Researcher: The target is 2-C-methyl-D-erythritol 2,4-cyclodiphosphate synthase.

Target sequence: MFATGIGYDVHCLVEGRPLVLGGVTFDYPLGLEGHSDADVLCHAIADAILGAAGEPDIGHLFPNTDESIRGISSLEILRRVRAVLDERGHVLNTIDSTLIAEAPKIGPHLMAMKENIAGALGLPPGHVGIKATTNEKLGFLGRGEGIAAMAVAAIERQ

Starting minibinder: SPEEEAEEEARIFMNTLRIVVRAALRRDPNVSDEALEAEYRKVRAQMIRQGYQGLEDEELLRRFRRLVRRLRREQ

Modelled complex:
């Protein structure tokens, strides 16, 4: 039986933080604010997978108060999400995603991001779609004040 | 077009600088123009390394100086 889930995440861009997207650290003057590495793309993907599995979202499974996950990368969160699927006997099929960002340029890092996410999830890179778009100069995203991501996951439930 | 792409890149660059300058002014309202122009050069160099090709220095530095004056007035 096939099931789908969606995920969405957004973070503010601030000075003094590294920018991590899809497990790649970008050489960029701003980074995303948050308690983890604030990898908005990985977080959206994690929530999409959990939603497809009917599990609680990423914040429920990885609360900020859990010492066992303090300081882990968002790629490790994806590995743990895959382990949740394996425990349920579910099969992860495909991921598609969109980053909404005015900057940085994503294209030069796109393959590395796909390889990182696919590796963490145990998928071929061709099963992980990543696209980028601007917010057409509109709102805080269009002013370059934040980055958002959305994702969809398809799984086979047993 | 190349001209439209360059202006889009300039817009993105100026938006990034607005955040950097606001943060600098919040930390120190008396930060010098020289220190802020050092930040301009640093941000420009970083974005050029990331593939931004339309960041013309003379024009954008003039726009940056106007931005700094506006942000100081908004304090």
């Amino acid at each position: 039986m096939f099931a789908t889930g969606i995920g969405y995440d957004v973070h503010c861009l601030v000075e003094g933080r590294p920018l991590v997207l899809g497990g790649v650290t970008f050489d960029y003057p701003l980074g995303l604010e948050g308690h983890s590495d604030a990898d908005v793309l990985c977080h959206a993907i994690a929530d999409a997978i959990l939603g497809a599995a009917g599990e609680p979202d990423i914040g429920h499974l990885f609360p900020n108060t859990d010492e066992s996950i303090r300081g882990i990368s968002s790629l490790e969160i994806l590995r743990r999400v895959r382990a949740v699927l394996d425990e349920r006997g579910h099969v992860l099929n495909t991921i598609d995603s969109t980053l909404i960002a005015e900057a940085p340029k994503i294209g030069p890092h796109l393959m590395a991001m796909k390889e990182n996410i696919a590796g963490a999830l145990g998928l071929p890179p061709g099963h992980v779609g990543i696209k980028a778009t601007t917010n057409e100069k509109l709102g805080f995203l269009g002013r370059g004040e934040g980055i958002a991501a959305m994702a969809v996951a398809a799984i086979e439930r047993q | 077009s190349p001209e439209e792409e360059a202006e889009e890149e300039a817009r993105i660059f100026m938006n990034t600088l607005r955040i950097v300058v606001r943060a600098a002014l919040r930390r120190d309202p008396n930060v010098s123009d020289e220190a802020l122009e050092a930040e301009y050069r640093k941000v420009r160099a970083q974005m050029i390394r990331q593939g931004y090709q339309g960041l013309e220095d003379e024009e954008l530095l003039r726009r940056f100086r106007r931005l700094v004056r506006r942000l100081r007035r908004e304090q």

Modeller: Every structure and outcome here comes from a computational prediction, and none has been confirmed by experiment.

Researcher: What does V43->I + Q50->M do in the binder's second helix?

Modeller: It is predicted to weaken binding greatly. V43 rests against target P29, while Q50 lies against target D27 and Y28 and hydrogen-bonds to the D27 backbone. Methionine gives up that bonding amide and isoleucine adds bulk. Either could matter, but the variant has no reliable placement to inspect.

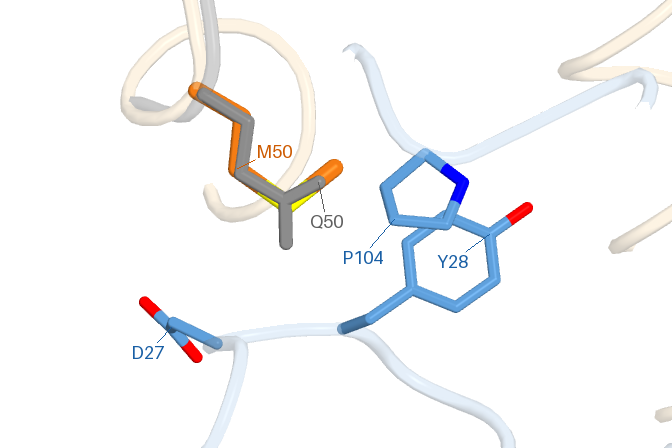
Q50->M is overlaid on the earlier pose near target D27, Y28 and P104, with the old side chain gray, the new one orange and target residues blue. The close-ups each come from a single predicted structure, whose polar contacts are dashed; the text counts only contacts that most of the models share.

Researcher: And E8->R + I19->E in the first helix?

Modeller: Computed binding drops sharply, leaving the new contacts uncertain. Arginine could relieve repulsion between binder E8 and target E102. However, I19 touches target L30 and E145, and a glutamate may be ill suited to sitting between a hydrophobic residue and another acid.

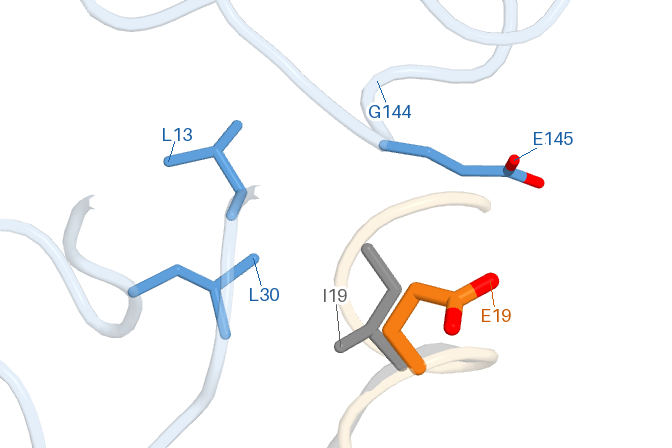
I19->E is overlaid on the earlier pose near target L13, L30, G144 and E145.

Researcher: What about R11->H + V43->M?

Modeller: Predicted binding is weaker, with no dependable pose. R11 forms a salt bridge with target E102, lies against target K137 and hydrogen-bonds to the target's G142 backbone. A shorter, mostly neutral histidine probably cannot do all that, though methionine beside target P29 may also contribute.

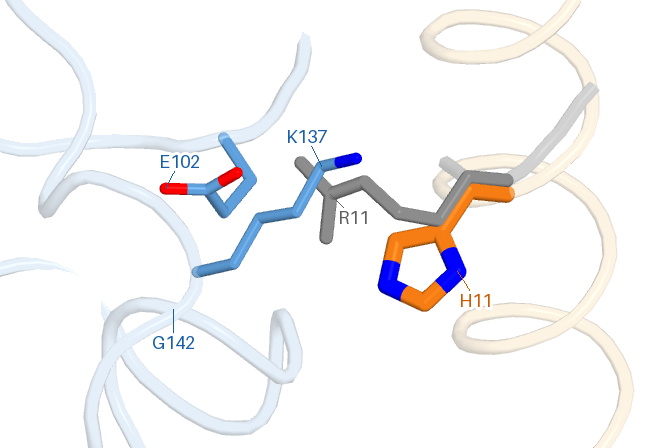
R11->H is shown with target E102, K137 and G142.

Researcher: How does E8->K + R27->Q fare?

Modeller: It scores far below the starting design and cannot be placed with confidence. Lysine might complement target E102, but neutral glutamine cannot keep R27's salt bridge to target E15. The two effects cannot be separated.

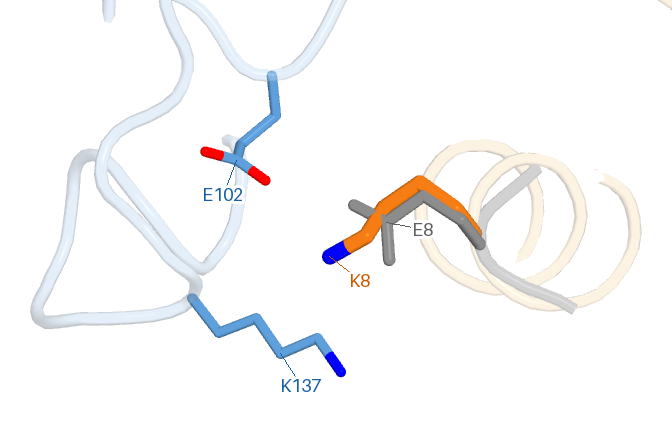
E8->K is overlaid on the earlier pose near target E102 and K137.

Researcher: And T16->V + Q46->F + Q50->M + G51->Y?

Modeller: Predicted binding is much weaker, and the pose is unresolved. Binder T16 hydrogen-bonds to target Y28, and Q46 and Q50 to target D27. All three become nonpolar, while the loop glycine near target K105 gains a large ring. Lost hydrogen bonds and crowding are both plausible causes.

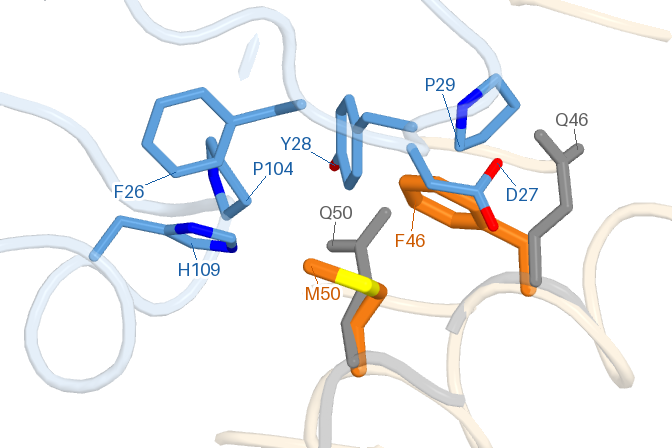
Q50->M and Q46->F are overlaid on the earlier pose near target residues including D27, Y28 and P29.

Researcher: What happens with T16->A + Q46->M + Q50->A + L60->A?

Modeller: Computed binding falls steeply, again without a trustworthy pose. The same three polar groups disappear, this time with no added rings, so bulk cannot explain both results. L60, in the binder's third helix, has no lasting target contact, but trimming it might loosen the fold.

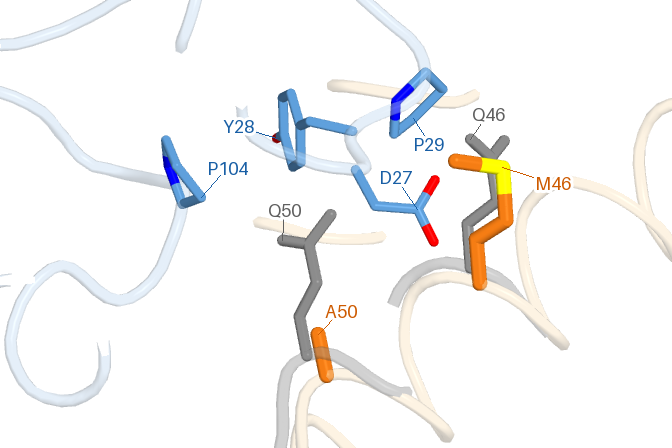
Q46->M and Q50->A are overlaid on the earlier pose near target D27, Y28, P29 and P104.

Researcher: What about L25->M + Q50->S?

Modeller: This is predicted to strengthen binding and becomes the current lead. Position 25, in the first helix, makes no consistent target contact either way. S50 only grazes target D27 and K105, but binder Q46 now settles against target D27 and Y28 and hydrogen-bonds to the Y28 backbone. A small serine may give Q46 room, although neither substitution is tested alone.

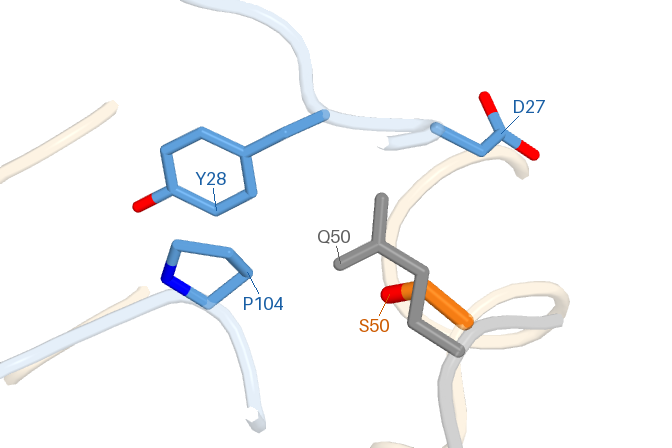
Q50->S is shown with target D27, Y28 and P104.

Researcher: And I12->K + N15->F in the first helix?

Modeller: Predicted binding is about the same, so neither is kept. K12 retains isoleucine's contact with target E102 and adds a hydrogen bond to its backbone. F15 trades asparagine's hydrogen bond to the target's R143 backbone for broader contact with target E102, A103, R143 and G144. Gains and losses may cancel.

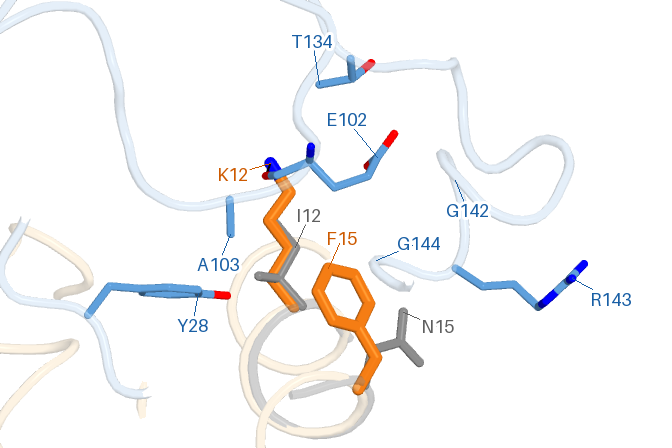
N15->F and I12->K are shown with target residues including E102, A103, R143 and G144.

Researcher: What does P2->D + R66->E do?

Modeller: Computed binding goes up, and both are carried forward. Neither position, in the first and third helices respectively, holds a target contact before or after. Binder S50 gains a hydrogen bond to the target's D27 backbone, but the contacts do not explain how these substitutions help.

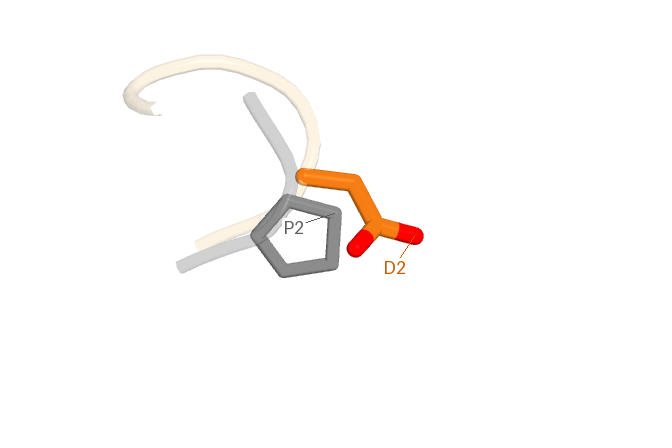
P2->D is shown with no target residue close enough to draw.

Researcher: How about N15->Y + S50->E?

Modeller: It scores far below the current lead, with no reliable arrangement of the complex. N15 and S50 hydrogen-bond to the target backbone at R143 and D27 respectively. Larger side chains may disrupt both bonds, and glutamate could be repelled by D27.

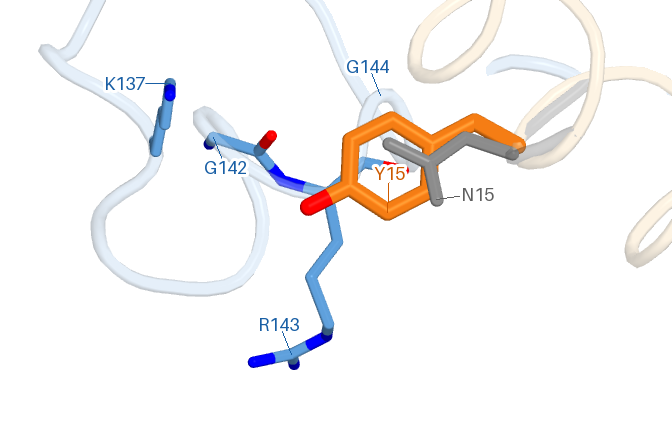
N15->Y is overlaid on the earlier pose near target K137, G142, R143 and G144.

Researcher: And S50->D + Y52->R?

Modeller: Predicted binding is much weaker. D50 leaves target D27 for target P104 and K105, possibly through charge repulsion. In the binder's loop, Y52's hydrogen bond to the target's K105 backbone gives way to one from R52 to the target's E102 backbone. Binder D50 and G51 gain hydrogen bonds to K105, but binder E9 loses its salt bridge there. New contacts need not add up to a better interface.

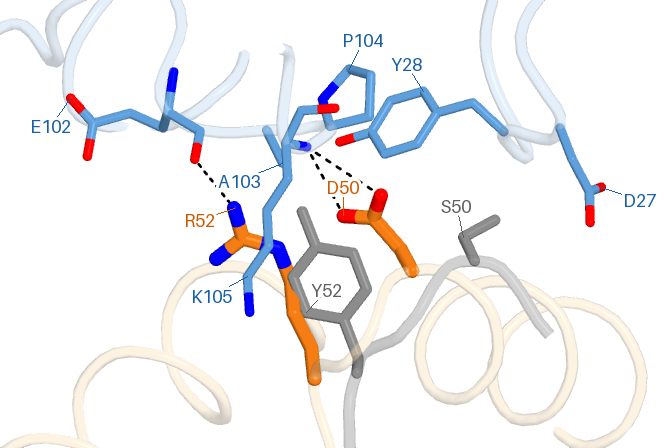
Y52->R and S50->D are shown with target D27, Y28 and E102 through K105.

Researcher: What about I12->V + G51->L?

Modeller: Computed binding goes down a long way, and the pose becomes uncertain. I12 only brushes target Y28, E102 and A103, as G51 does target K105, so the old contacts explain little. Glycine may permit a loop shape that leucine resists.

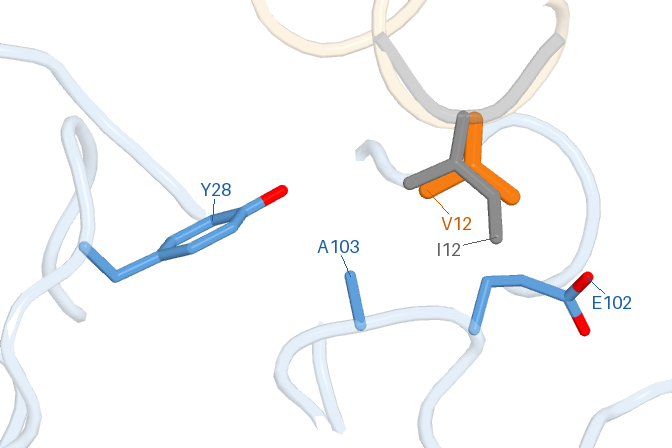
I12->V is overlaid on the earlier pose near target Y28, E102 and A103.

Researcher: How does R11->N + N15->Y compare?

Modeller: It is predicted to weaken binding substantially. N11 merely skims target K137, losing arginine's links to target E102 and G142, and binder E8 loses its salt bridge to K137. Y15 still touches target R143 but lacks the backbone hydrogen bond. This suggests that the first helix depends on a network of polar contacts.

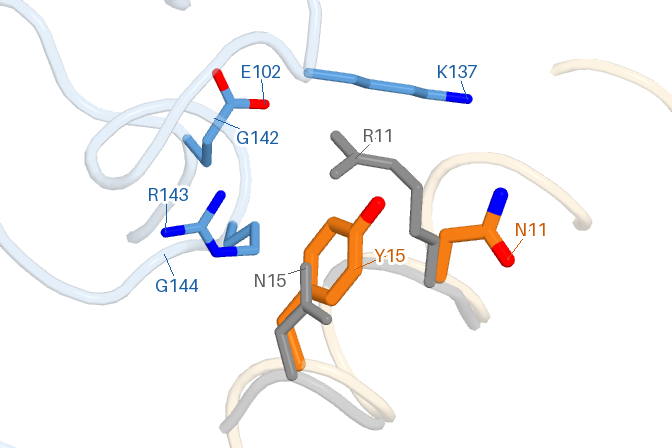
N15->Y and R11->N are shown with target E102, K137, G142, R143 and G144.

Researcher: And E8->H + E9->Q?

Modeller: That scores far below the current lead, and the binder shifts. The salt bridges from E8 to target K137 and from E9 to target K105 are gone. H8 instead meets target N135 and L138, Q9 grazes target F140, and binder R11 loses target E102 and K137. The two acids may help orient the helix.

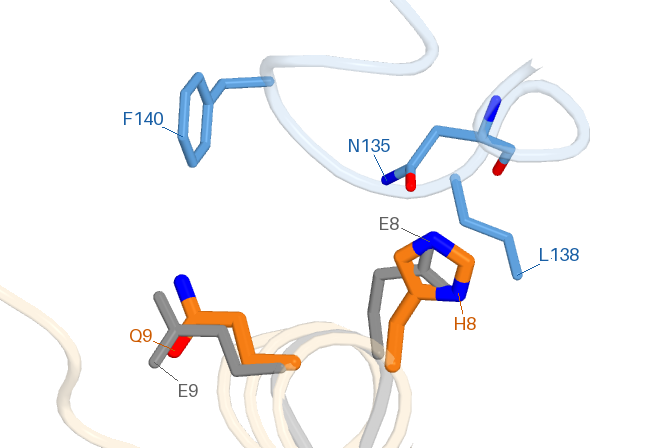
E8->H and E9->Q are shown near target N135, L138 and F140, with the old binder overlaid on the new pose.

Researcher: What does T16->V + R18->K + Q53->P + E56->Y do?

Modeller: Predicted binding is stronger, making this the current lead. Valine, similar in shape to threonine, loses the hydrogen bond to target Y28 but stays against target P29 and L30, a nonpolar patch that may suit it. Position 18 in the first helix and loop positions 53 and 56 have no persistent target contact before or after, though proline might stiffen the loop. Binder E9 also loses its salt bridge and S50 its hydrogen bond, so the contacts do not readily explain the gain, and no single substitution earns the credit.

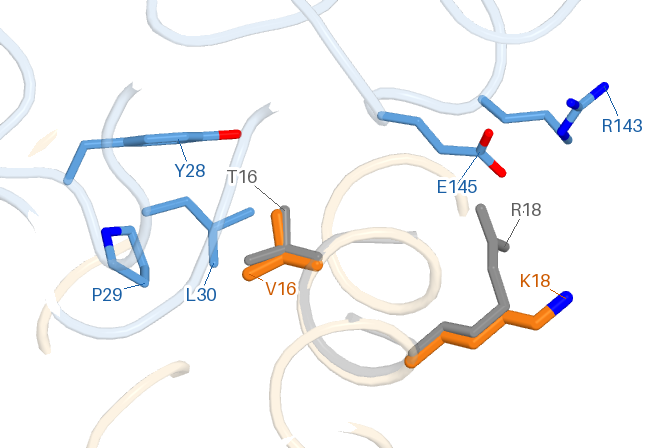
T16->V and R18->K are shown with target Y28, P29, L30, R143 and E145.

Researcher: And I12->V + A23->S + Q46->M + M47->I?

Modeller: Computed binding drops sharply. V12 touches target A103, S23 adds a hydrogen bond to target E15, and I47 keeps methionine's contacts with target Y28 and P29. M46 also lies against those two, but loses glutamine's hydrogen bonds to target D27 and the Y28 backbone. That loss is a likely cause, though it is not isolated.

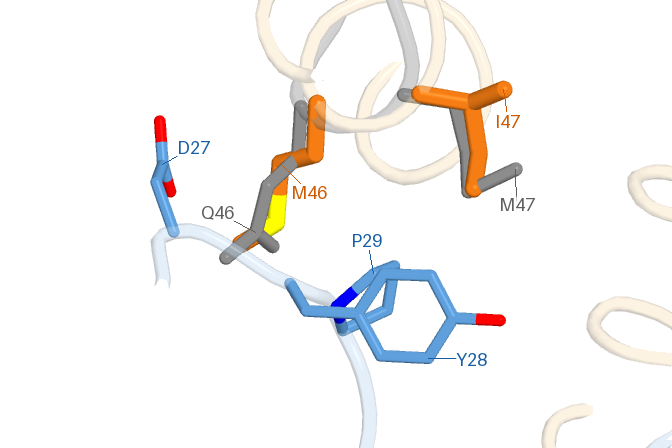
Q46->M and M47->I are shown with target D27, Y28 and P29.

Researcher: What about I19->R + R27->H + Q46->S + Y52->M?

Modeller: Predicted binding is far weaker, with no credible placement. The original residues meet the target at four places: I19 at L30, R27 at E15, Q46 at D27 through P29, and Y52 at K105. Putting a charge on a hydrophobic contact, shortening two polar side chains and removing a ring could each be costly.

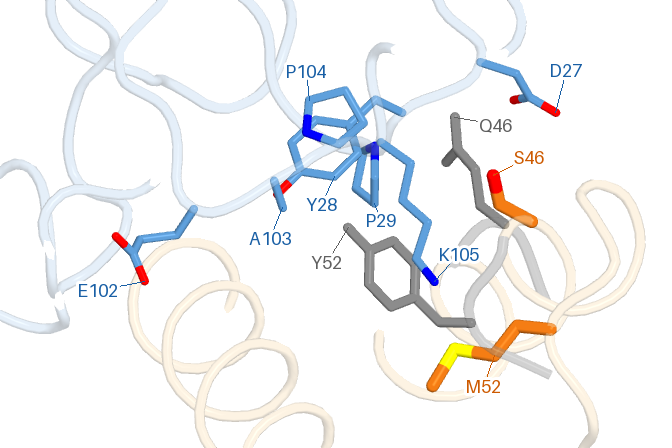
Q46->S and Y52->M are overlaid on the earlier pose near target D27 through P29 and E102 through K105.

Researcher: How does R49->K + G51->E fare?

Modeller: It is predicted to weaken binding greatly. Lysine keeps the positive charge yet hardly reaches target D27, where R49 forms a salt bridge. E51 loses the hydrogen bond from glycine's backbone to target K105. Arginine's reach and glycine's flexibility may both matter.

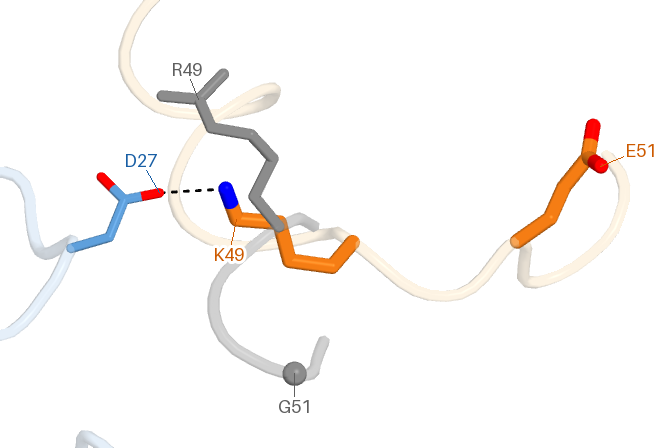
R49->K and G51->E are shown with target D27.

Researcher: And R27->Y + Q46->R + M47->V + S50->N?

Modeller: It scores far below the current lead, and its contacts cannot be assigned reliably. Tyrosine cannot keep the salt bridge to target E15. Arginine and valine may fit target Y28 and P29 less well than Q46 and M47 do, while asparagine enlarges a side chain that has only light contact nearby.

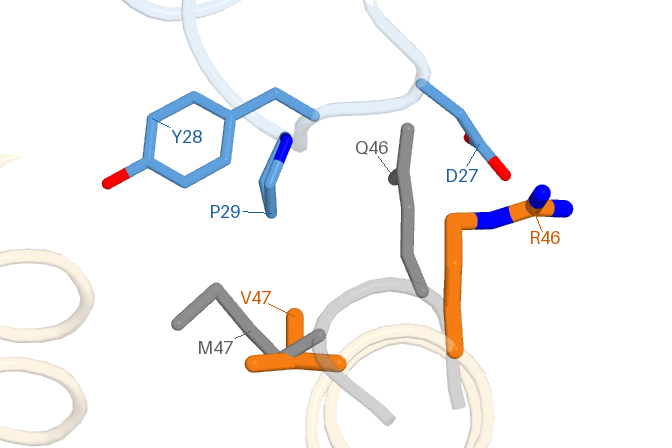
Q46->R and M47->V are overlaid on the earlier pose near target D27, Y28 and P29.

Researcher: Which design comes out best overall?

Modeller: The one carrying P2->D + T16->V + R18->K + L25->M + Q50->S + Q53->P + E56->Y + R66->E. Its predicted binding is far stronger than the starting design's, and its interface is modelled with confidence.

Final sequence: SDEEEAEEEARIFMNVLKIVVRAAMRRDPNVSDEALEAEYRKVRAQMIRSGYPGLYDEELLRRFRELVRRLRREQ

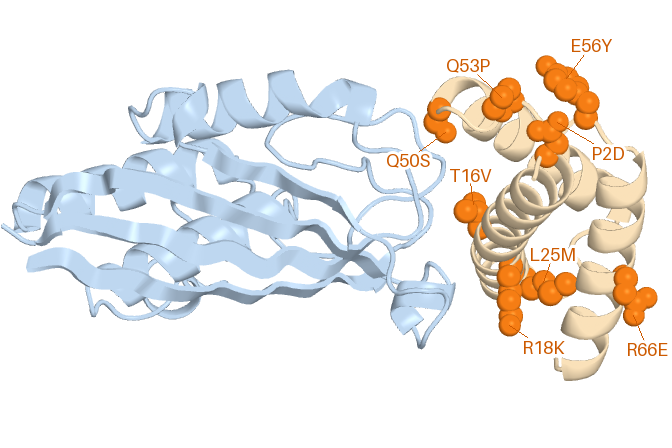
The final complex shows the target in pale blue and the binder in pale orange, with side chains that differ from the start as orange spheres.

Researcher: So what does this target want from a binder?

Modeller: The predictions favor nonpolar contacts bordered by well-placed polar groups. Binder V16, I19, V43 and M47 cover the target loop from Y28 to L30. Beside them, glutamine at 46 hydrogen-bonds to target D27 and Y28, arginine at 49 pairs with D27, and a small serine suits position 50. Binder G51 and Y52 hold target K105.

Along the first helix, they favor complementary charges: binder E8 with target K137, R11 with target E102, and R27 with target E15, which binder A23 also touches. Binder N15 hydrogen-bonds to the target's R143 backbone, although phenylalanine is tolerated there alongside K12.

They disfavor variants that remove those salt bridges, replace Q46 or G51, or put a charge at 19 or an acid at 50. Because the substitutions always come in groups, these preferences are inferences, and positions outside the interface may contribute too.